The target is a 2OG-Fe(II) oxygenase from Gammaproteobacteria, possibly a single domain of it.

Target sequence: MDTLRTQLNRQLFLGLRDFEAHFAHYPPGHFYQRHVDAFRGQSNRVVSSVFYLNSDWSEQDEGQLILYQPDGKTRLQRVLPCFGTLVLFLSEQFPHEVLAAKRDRYSIAGWFRTDAILL

Starting design, a 71-residue minibinder: MKELETLYAFALIFKFPNPDAKEILEAQLEIKELVLSGDPENLEKELRRMEKENGVEIEYIKFEFKKKKKQ

Computed backbone of the complex, before any changes:
Amino acid sequence: MDTLRTQLNRQLFLGLRDFEAHFAHYPPGHFYQRHVDAFRGQSNRVVSSVFYLNSDWSEQDEGQLILYQPDGKTRLQRVLPCFGTLVLFLSEQFPHEVLAAKRDRYSIAGWFRTDAILL
Amino acid sequence: MKELETLYAFALIFKFPNPDAKEILEAQLEIKELVLSGDPENLEKELRRMEKENGVEIEYIKFEFKKKKKQ
Repeated sequence: MDTLRTQLNRQLFLGLRDFEAHFAHYPPGHFYQRHVDAFRGQSNRVVSSVFYLNSDWSEQDEGQLILYQPDGKTRLQRVLPCFGTLVLFLSEQFPHEVLAAKRDRYSIAGWFRTDAILL
Repeated sequence: MKELETLYAFALIFKFPNPDAKEILEAQLEIKELVLSGDPENLEKELRRMEKENGVEIEYIKFEFKKKKKQ
């Protein structure tokens, strides 16, 4: 039973008014092409959050998160989706992608939003 | 007149050895507040404190860049 996943999903969903969260599943071979989570002036998302749920993940399993510089072309970091890893980044500034993995890949993706009208 | 502004992009990678939901939520909330404060040096200082207090490894990536102001 994945009690931690259930607790995180409830707390991220029910306890935070300015936070949205989604359980994400990538079957083997599935990927997410390079994108930004927020376009300037088009979204209230300010901080992206991903918590990884995959036990015993190794380099050979692939499925890395690739973070890019704001120019969208230069890689800054690659992160294996290992259990216990939490990644946070500014939603507007970091293009990123998820490479295809050889295993089922699980995460909780979330976004902090602002009530930008008051800011 | 300057047409560029200096911006900071932050990426943070926490490696929790024994994560629980409260610990993860607290980290996310604290980081959100620190990021919104707009003080990158204070952010780094607070991240080092969190590493020591929670036994978590934190990789901090700060990228400075200049971005054209919208026309």

The site centers on a hydrophobic target strand that includes L86, L88 and L90. The binder's first strand pairs with it through the backbones of F10, L12 and F14. The binder's first helix lies across target L8, F51 and F112, and its second strand reaches target P70 and Q77. All structures and outcomes here are computed predictions, untested by experiment.

Each trial mutates the template, the best binder so far. In trial 1, the variant with K to R at position 15 and L to Y at position 29 gains predicted binding strength over the start. Binder residue 15 still only grazes target G84 and T85. On the helix, L29 rests against target L16 and F112, whereas Y29 just brushes F112. The benefit may be indirect, since binder I31 now meets target L88 and binder L36 meets target V46 and V47. Both mutations are kept.

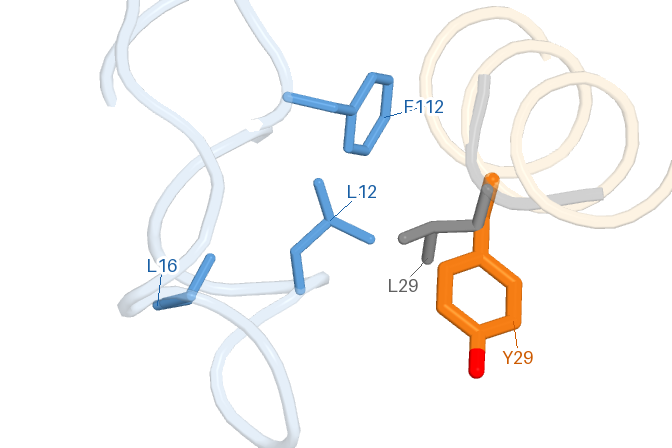
L to Y at position 29, with the old side chain in gray, the new one in orange, and target L12, L16 and F112 in blue. Throughout, dashed lines are the polar contacts of just the one model drawn; the text follows the consensus of the predictions, so the two can differ.

Let's talk about trial 2, Q to A at position 28 and S to R at position 37. The pair hurts predicted binding. In the helix, Q28 hydrogen-bonds to target S49 and touches L86 and F112, while the short alanine retains only F112. Position 37 makes no lasting contact either way, so its share is unclear. The template stands.

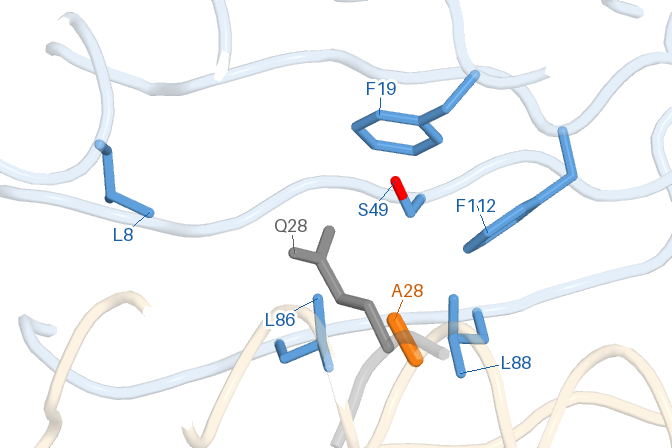
Q to A at position 28, with target S49, L86 and F112.

Applied to the template in trial 3, Y to I at position 29 and E to L at position 59 are predicted to disfavor binding. Isoleucine skims target F112 much as tyrosine does. Leucine cannot replace the hydrogen bond from second-strand E59 to target Q77, and binder V35 and L36 lose their packing. Either loss could matter, and the variant is dropped.

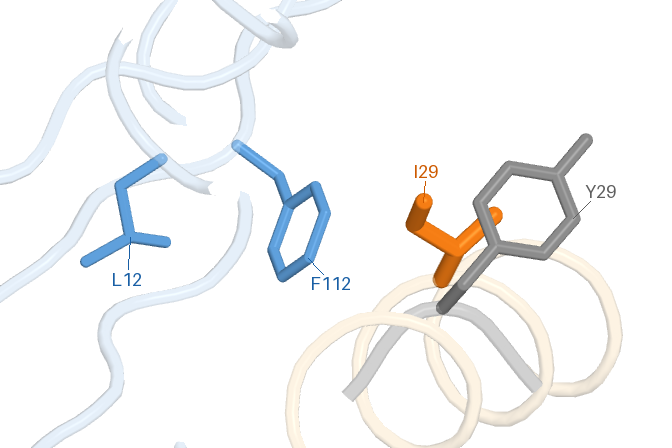
Y to I at position 29, with target L12 and F112.

Against the target, trial 4's R to L at position 15, K to I at position 32 and E to D at position 59 make for a far worse predicted binder. The variant cannot be placed reliably, so its contacts are unknown. In the template, binder K32 forms a salt bridge with target D18, which isoleucine cannot do, and aspartate at 59 may fall short of target Q77. Nothing is kept.

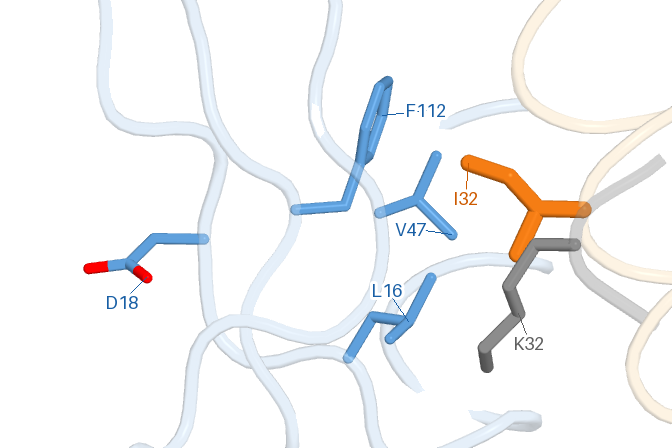
K to I at position 32, with target D18, V47 and F112.

With E to N at position 26, V to M at position 35 and F to I at position 63, predicted affinity rises in trial 5. Helix residue V35 reaches only target L90, but the longer, flexible methionine spreads over V47, L88, F89 and L90. On the second strand, I63 keeps target P70 and exchanges Q69 for L76 and F94. Position 26 stays out of contact. Fuller hydrophobic packing plausibly outweighs the loss of the binder's K32 salt bridge. All three join the template.

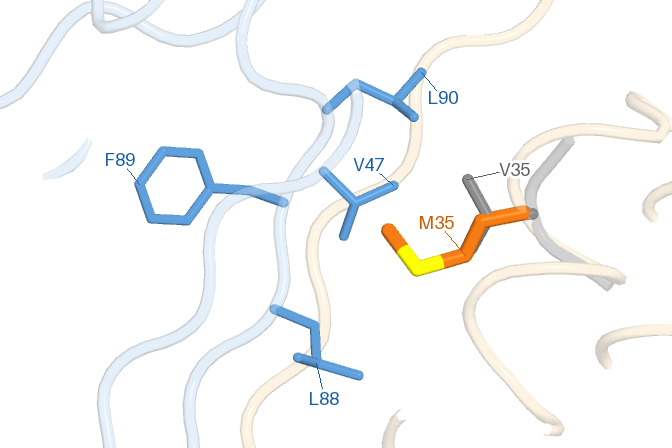
V to M at position 35, with target V47, L88, F89 and L90.

In trial 6, A to L at position 11, K to A at position 22 and L to Y at position 36 greatly weaken predicted binding. First-strand A11 touches target F94, and leucine adds L67, L76 and F89. However, its binder neighbors A9 and I13 lose contacts, suggesting that the bulk displaces the strand. Binder Y36 also gives up target V47, while position 22 remains uninvolved. The template is unchanged.

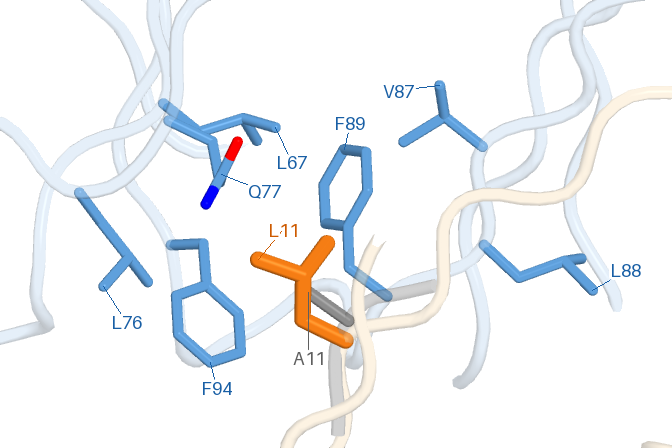
A to L at position 11, with target L67, L76, F89 and F94.

The interaction made by trial 7's variant, A to E at position 11 and F to V at position 65, loses predicted strength. Binder E11 meets target V79 and T85 instead of F94, and the backbone bond from binder F10 to target L90 disappears. A larger, charged group probably fits this nonpolar spot poorly. Valine also loses binder F65's faint contact with target Q93. Neither is kept.

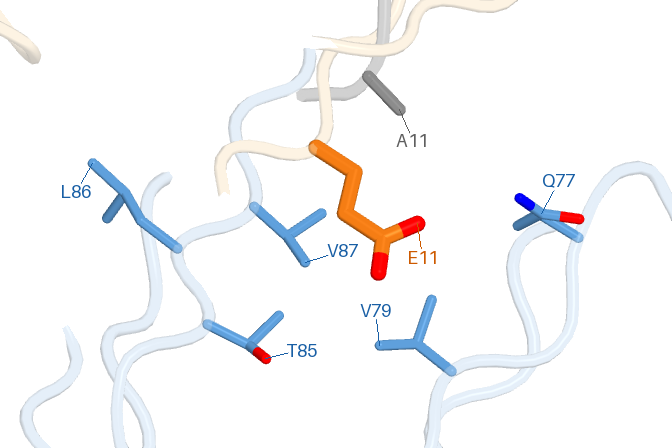
A to E at position 11, with target V79, T85 and V87 and the old binder overlaid on the new pose.

Trial 8 brings F to W at position 14, Q to N at position 28 and E to S at position 59. They hurt predicted binding badly. Binder W14 preserves the strand pairing but loses phenylalanine's packing against target L88, and binder S59 no longer bonds to target Q77. These seem likelier causes than N28, which retains glutamine's partners. The variant is set aside.

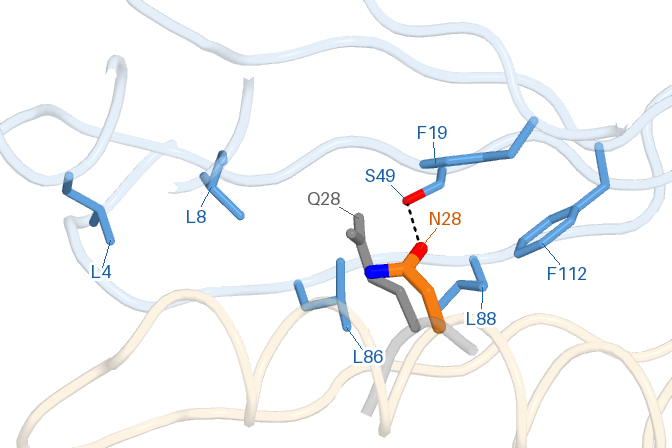
Q to N at position 28, with target S49, L86 and F112.

Applied to the template in trial 9, F to L at position 16, K to E at position 22 and Q to E at position 28 strongly disfavor modelled binding. The contacts do not explain it. Binder L16 still holds target G84 and L86, binder E22 now grazes target Q11, and binder E28 keeps target S49 while adding L88. Burying a charge among leucines is one possible cost. None carries forward.

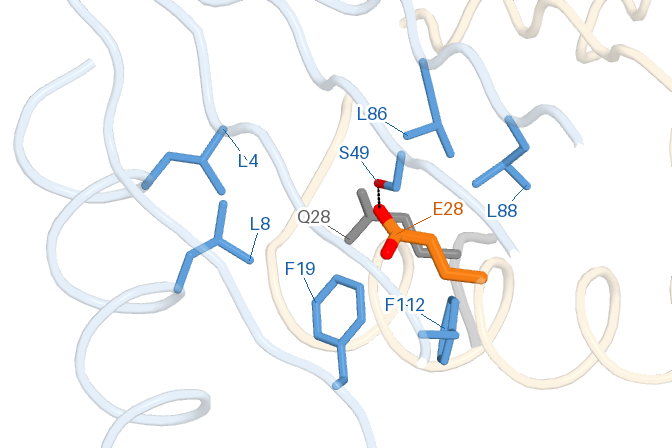
Q to E at position 28, with target S49, L86, L88 and F112.

In trial 10, A to P at position 21 and L to S at position 25 make for an essentially unchanged predicted binder. Proline loses alanine's light touch on target L4 and Q7, and neither residue at 25 has a stable partner. This end of the helix appears to contribute little. The template stays.

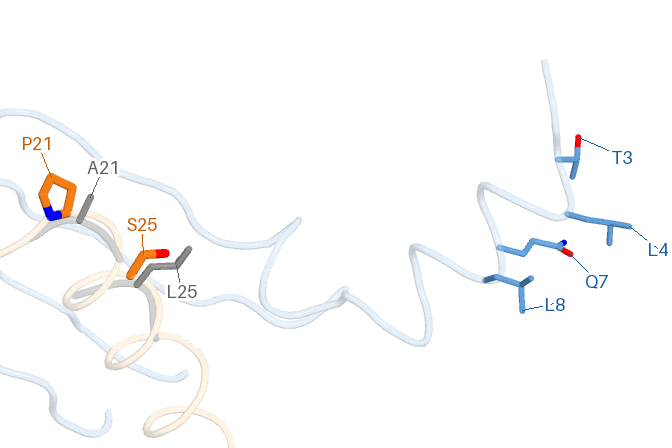
A to P at position 21 and L to S at position 25, with target L4, Q7 and L8.

With K to M at position 32 and I to W at position 63, predicted affinity falls in trial 11. Methionine keeps target F112 but loses V47. Tryptophan sits against target Q69 and P70, abandoning L76 and F94, perhaps because its broad ring cannot fit where isoleucine does. Both are discarded.

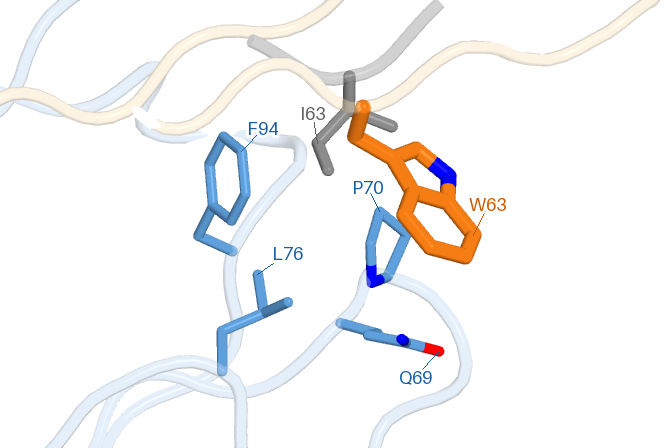
I to W at position 63, with target Q69, P70, L76 and F94.

In trial 12, A to G at position 21, I to F at position 63 and F to P at position 65 sharply weaken predicted binding. Glycine, like alanine, only skims the target helix. Binder F63 misses target L76 and F94, as tryptophan does. Proline loses the slight contact with target Q93 and, lacking a backbone NH, may distort the second strand. Binder F10 also loses its bond to target L90. The template holds.

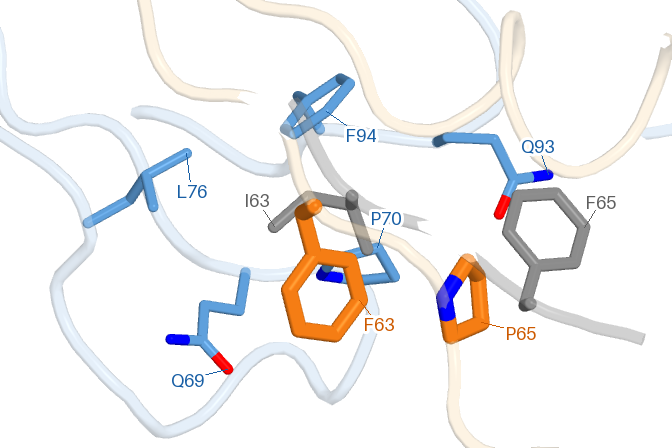
I to F at position 63 and F to P at position 65, with target P70, L76, Q93 and F94.

The interaction made by trial 13's variant, A to I at position 27, Q to A at position 28 and G to R at position 38, gains predicted strength. In the binder loop, arginine hydrogen-bonds to target Q93 where glycine has no partner. Position 27 makes no direct contact, and A28 again gives up target S49 and L86. Since that alanine also appears in the weaker variant of trial 2, the gain probably depends on R38 or I27, though neither is tested alone. All three enter the template.

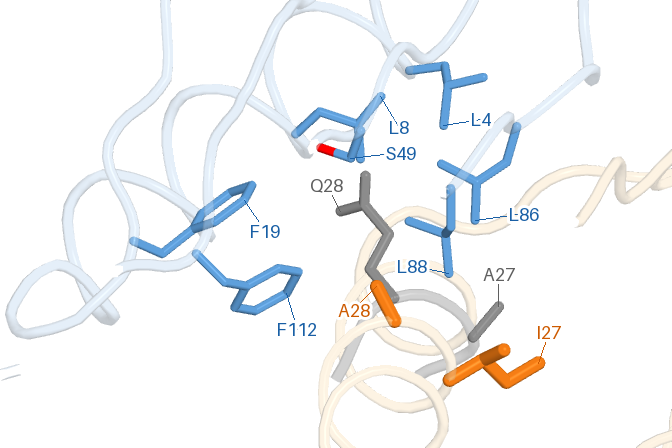
Q to A at position 28 and A to I at position 27, with target S49, L86 and F112.

Let's talk about trial 14: K to A at position 32, E to Q at position 33 and K to E at position 68. Predicted binding hardly changes. Alanine still touches target V47 and F112, so lysine's length and charge seem dispensable here. Positions 33 and 68 do not engage the target before or after. The template is retained.

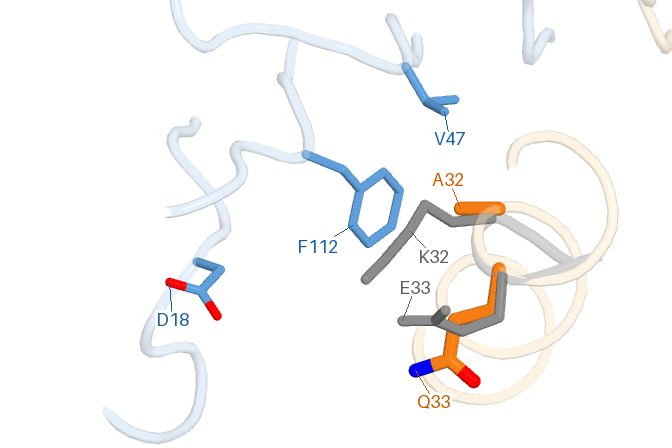
K to A at position 32 and E to Q at position 33, with target D18, V47 and F112.

Applied to the template in trial 15, T to P at position 6 and Y to R at position 29 are predicted to be roughly binding-neutral. Position 6 stays off the interface. Arginine lies against target F112 as tyrosine does, suggesting that this contact needs no aromatic ring from the binder. Neither is adopted.

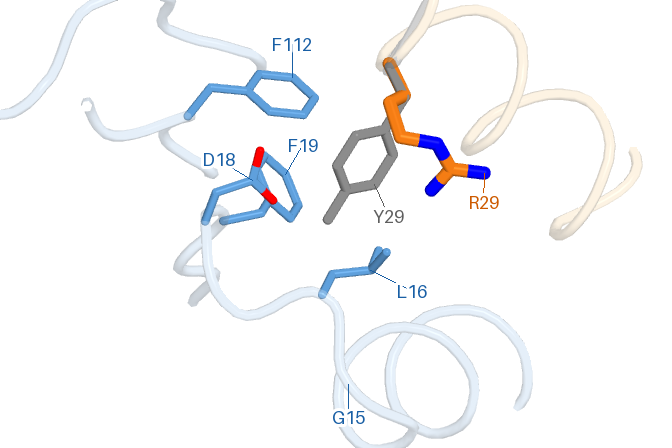
Y to R at position 29, with target L16, D18 and F112.

Trial 16's M to I at position 50, E to K at position 57 and F to V at position 65 make for a binder predicted to be about as good. Positions 50 and 57 have no regular target partner, and valine preserves phenylalanine's contact with target Q93. A salt bridge appears between binder K67 and target E92 without a net gain. The template stays.

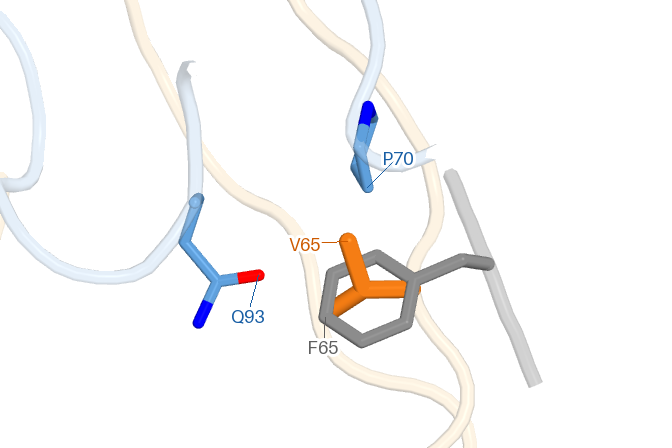
F to V at position 65, with target P70 and Q93.

With A to V at position 21, I to M at position 24 and K to E at position 32, predicted affinity stays about where it was in trial 17. Valine loses target Q7 and L8, while methionine keeps target F51 and adds G84. Glutamate retains lysine's packing and forms a salt bridge with target R17. Gains and losses may cancel, and the mutations are left out.

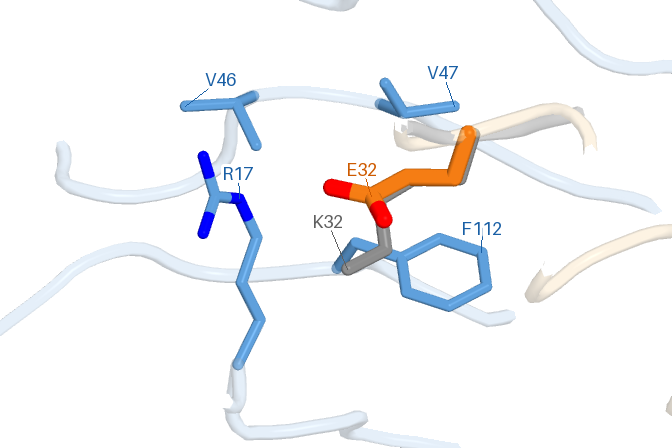
K to E at position 32, with target R17, V47 and F112 and the old binder overlaid on the new pose.

In trial 18, A to Q at position 11, F to W at position 16 and L to H at position 25 severely weaken predicted binding. No trustworthy bound arrangement emerges. In the template, these positions touch target F89 and F94, G84 and L86, and Q11, respectively. Crowding at binder position 11 would fit trials 6 and 7, but the other mutations may contribute. The variant is dropped.

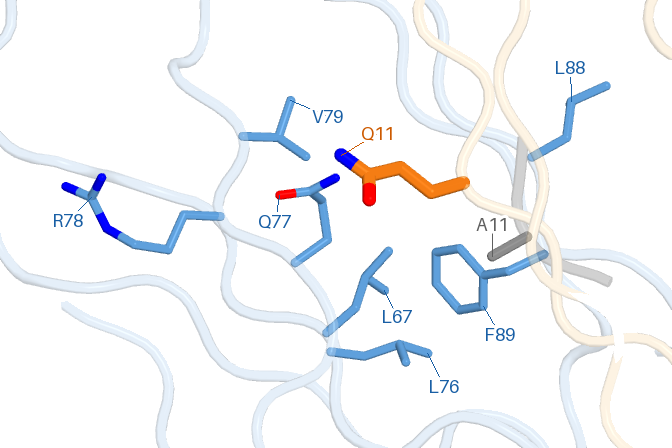
A to Q at position 11, with target L67, L76 and F89 and the variant overlaid on the template's pose.

The best design is the one from trial 13, with a confidently modelled interface and far better predicted binding than the start. It carries R15 and Y29 from trial 1, N26, M35 and I63 from trial 5, and I27, A28 and R38 from trial 13.

Final sequence: MKELETLYAFALIFRFPNPDAKEILNIAYEIKELMLSRDPENLEKELRRMEKENGVEIEYIKIEFKKKKKQ

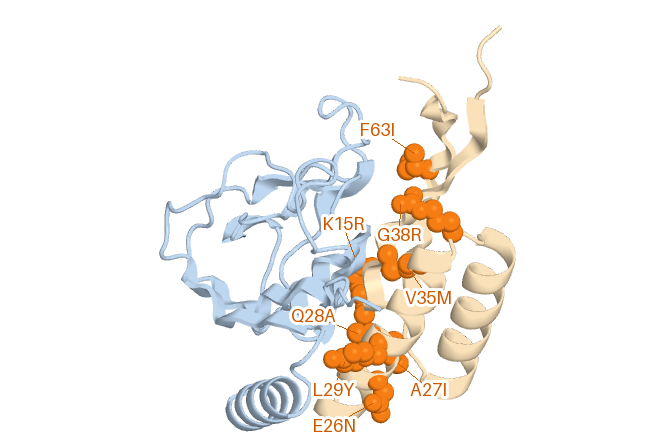
The final complex, with the target in pale blue, the binder in pale orange and side chains that differ from the start as orange spheres.

The predictions favor a binder that pairs its backbone at positions 10, 12, 14 and 16 with target L90, L88, L86 and G84, and packs nonpolar side chains on either side. On the binder, they favor a small A11, phenylalanines at 14 and 16, a long, flexible hydrophobe at 35 and a branched aliphatic residue at 63. Binder R38 and E59 supply hydrogen bonds to target Q93 and Q77. Binder positions 21, 29, 32 and 65 accept some variety, and added salt bridges bring no evident benefit. Because every mutation comes with others, single-position preferences remain inferences, but the predictions argue against bulk at 11, aromatic rings at 63, a buried charge at 28, proline at 65 and replacing E59.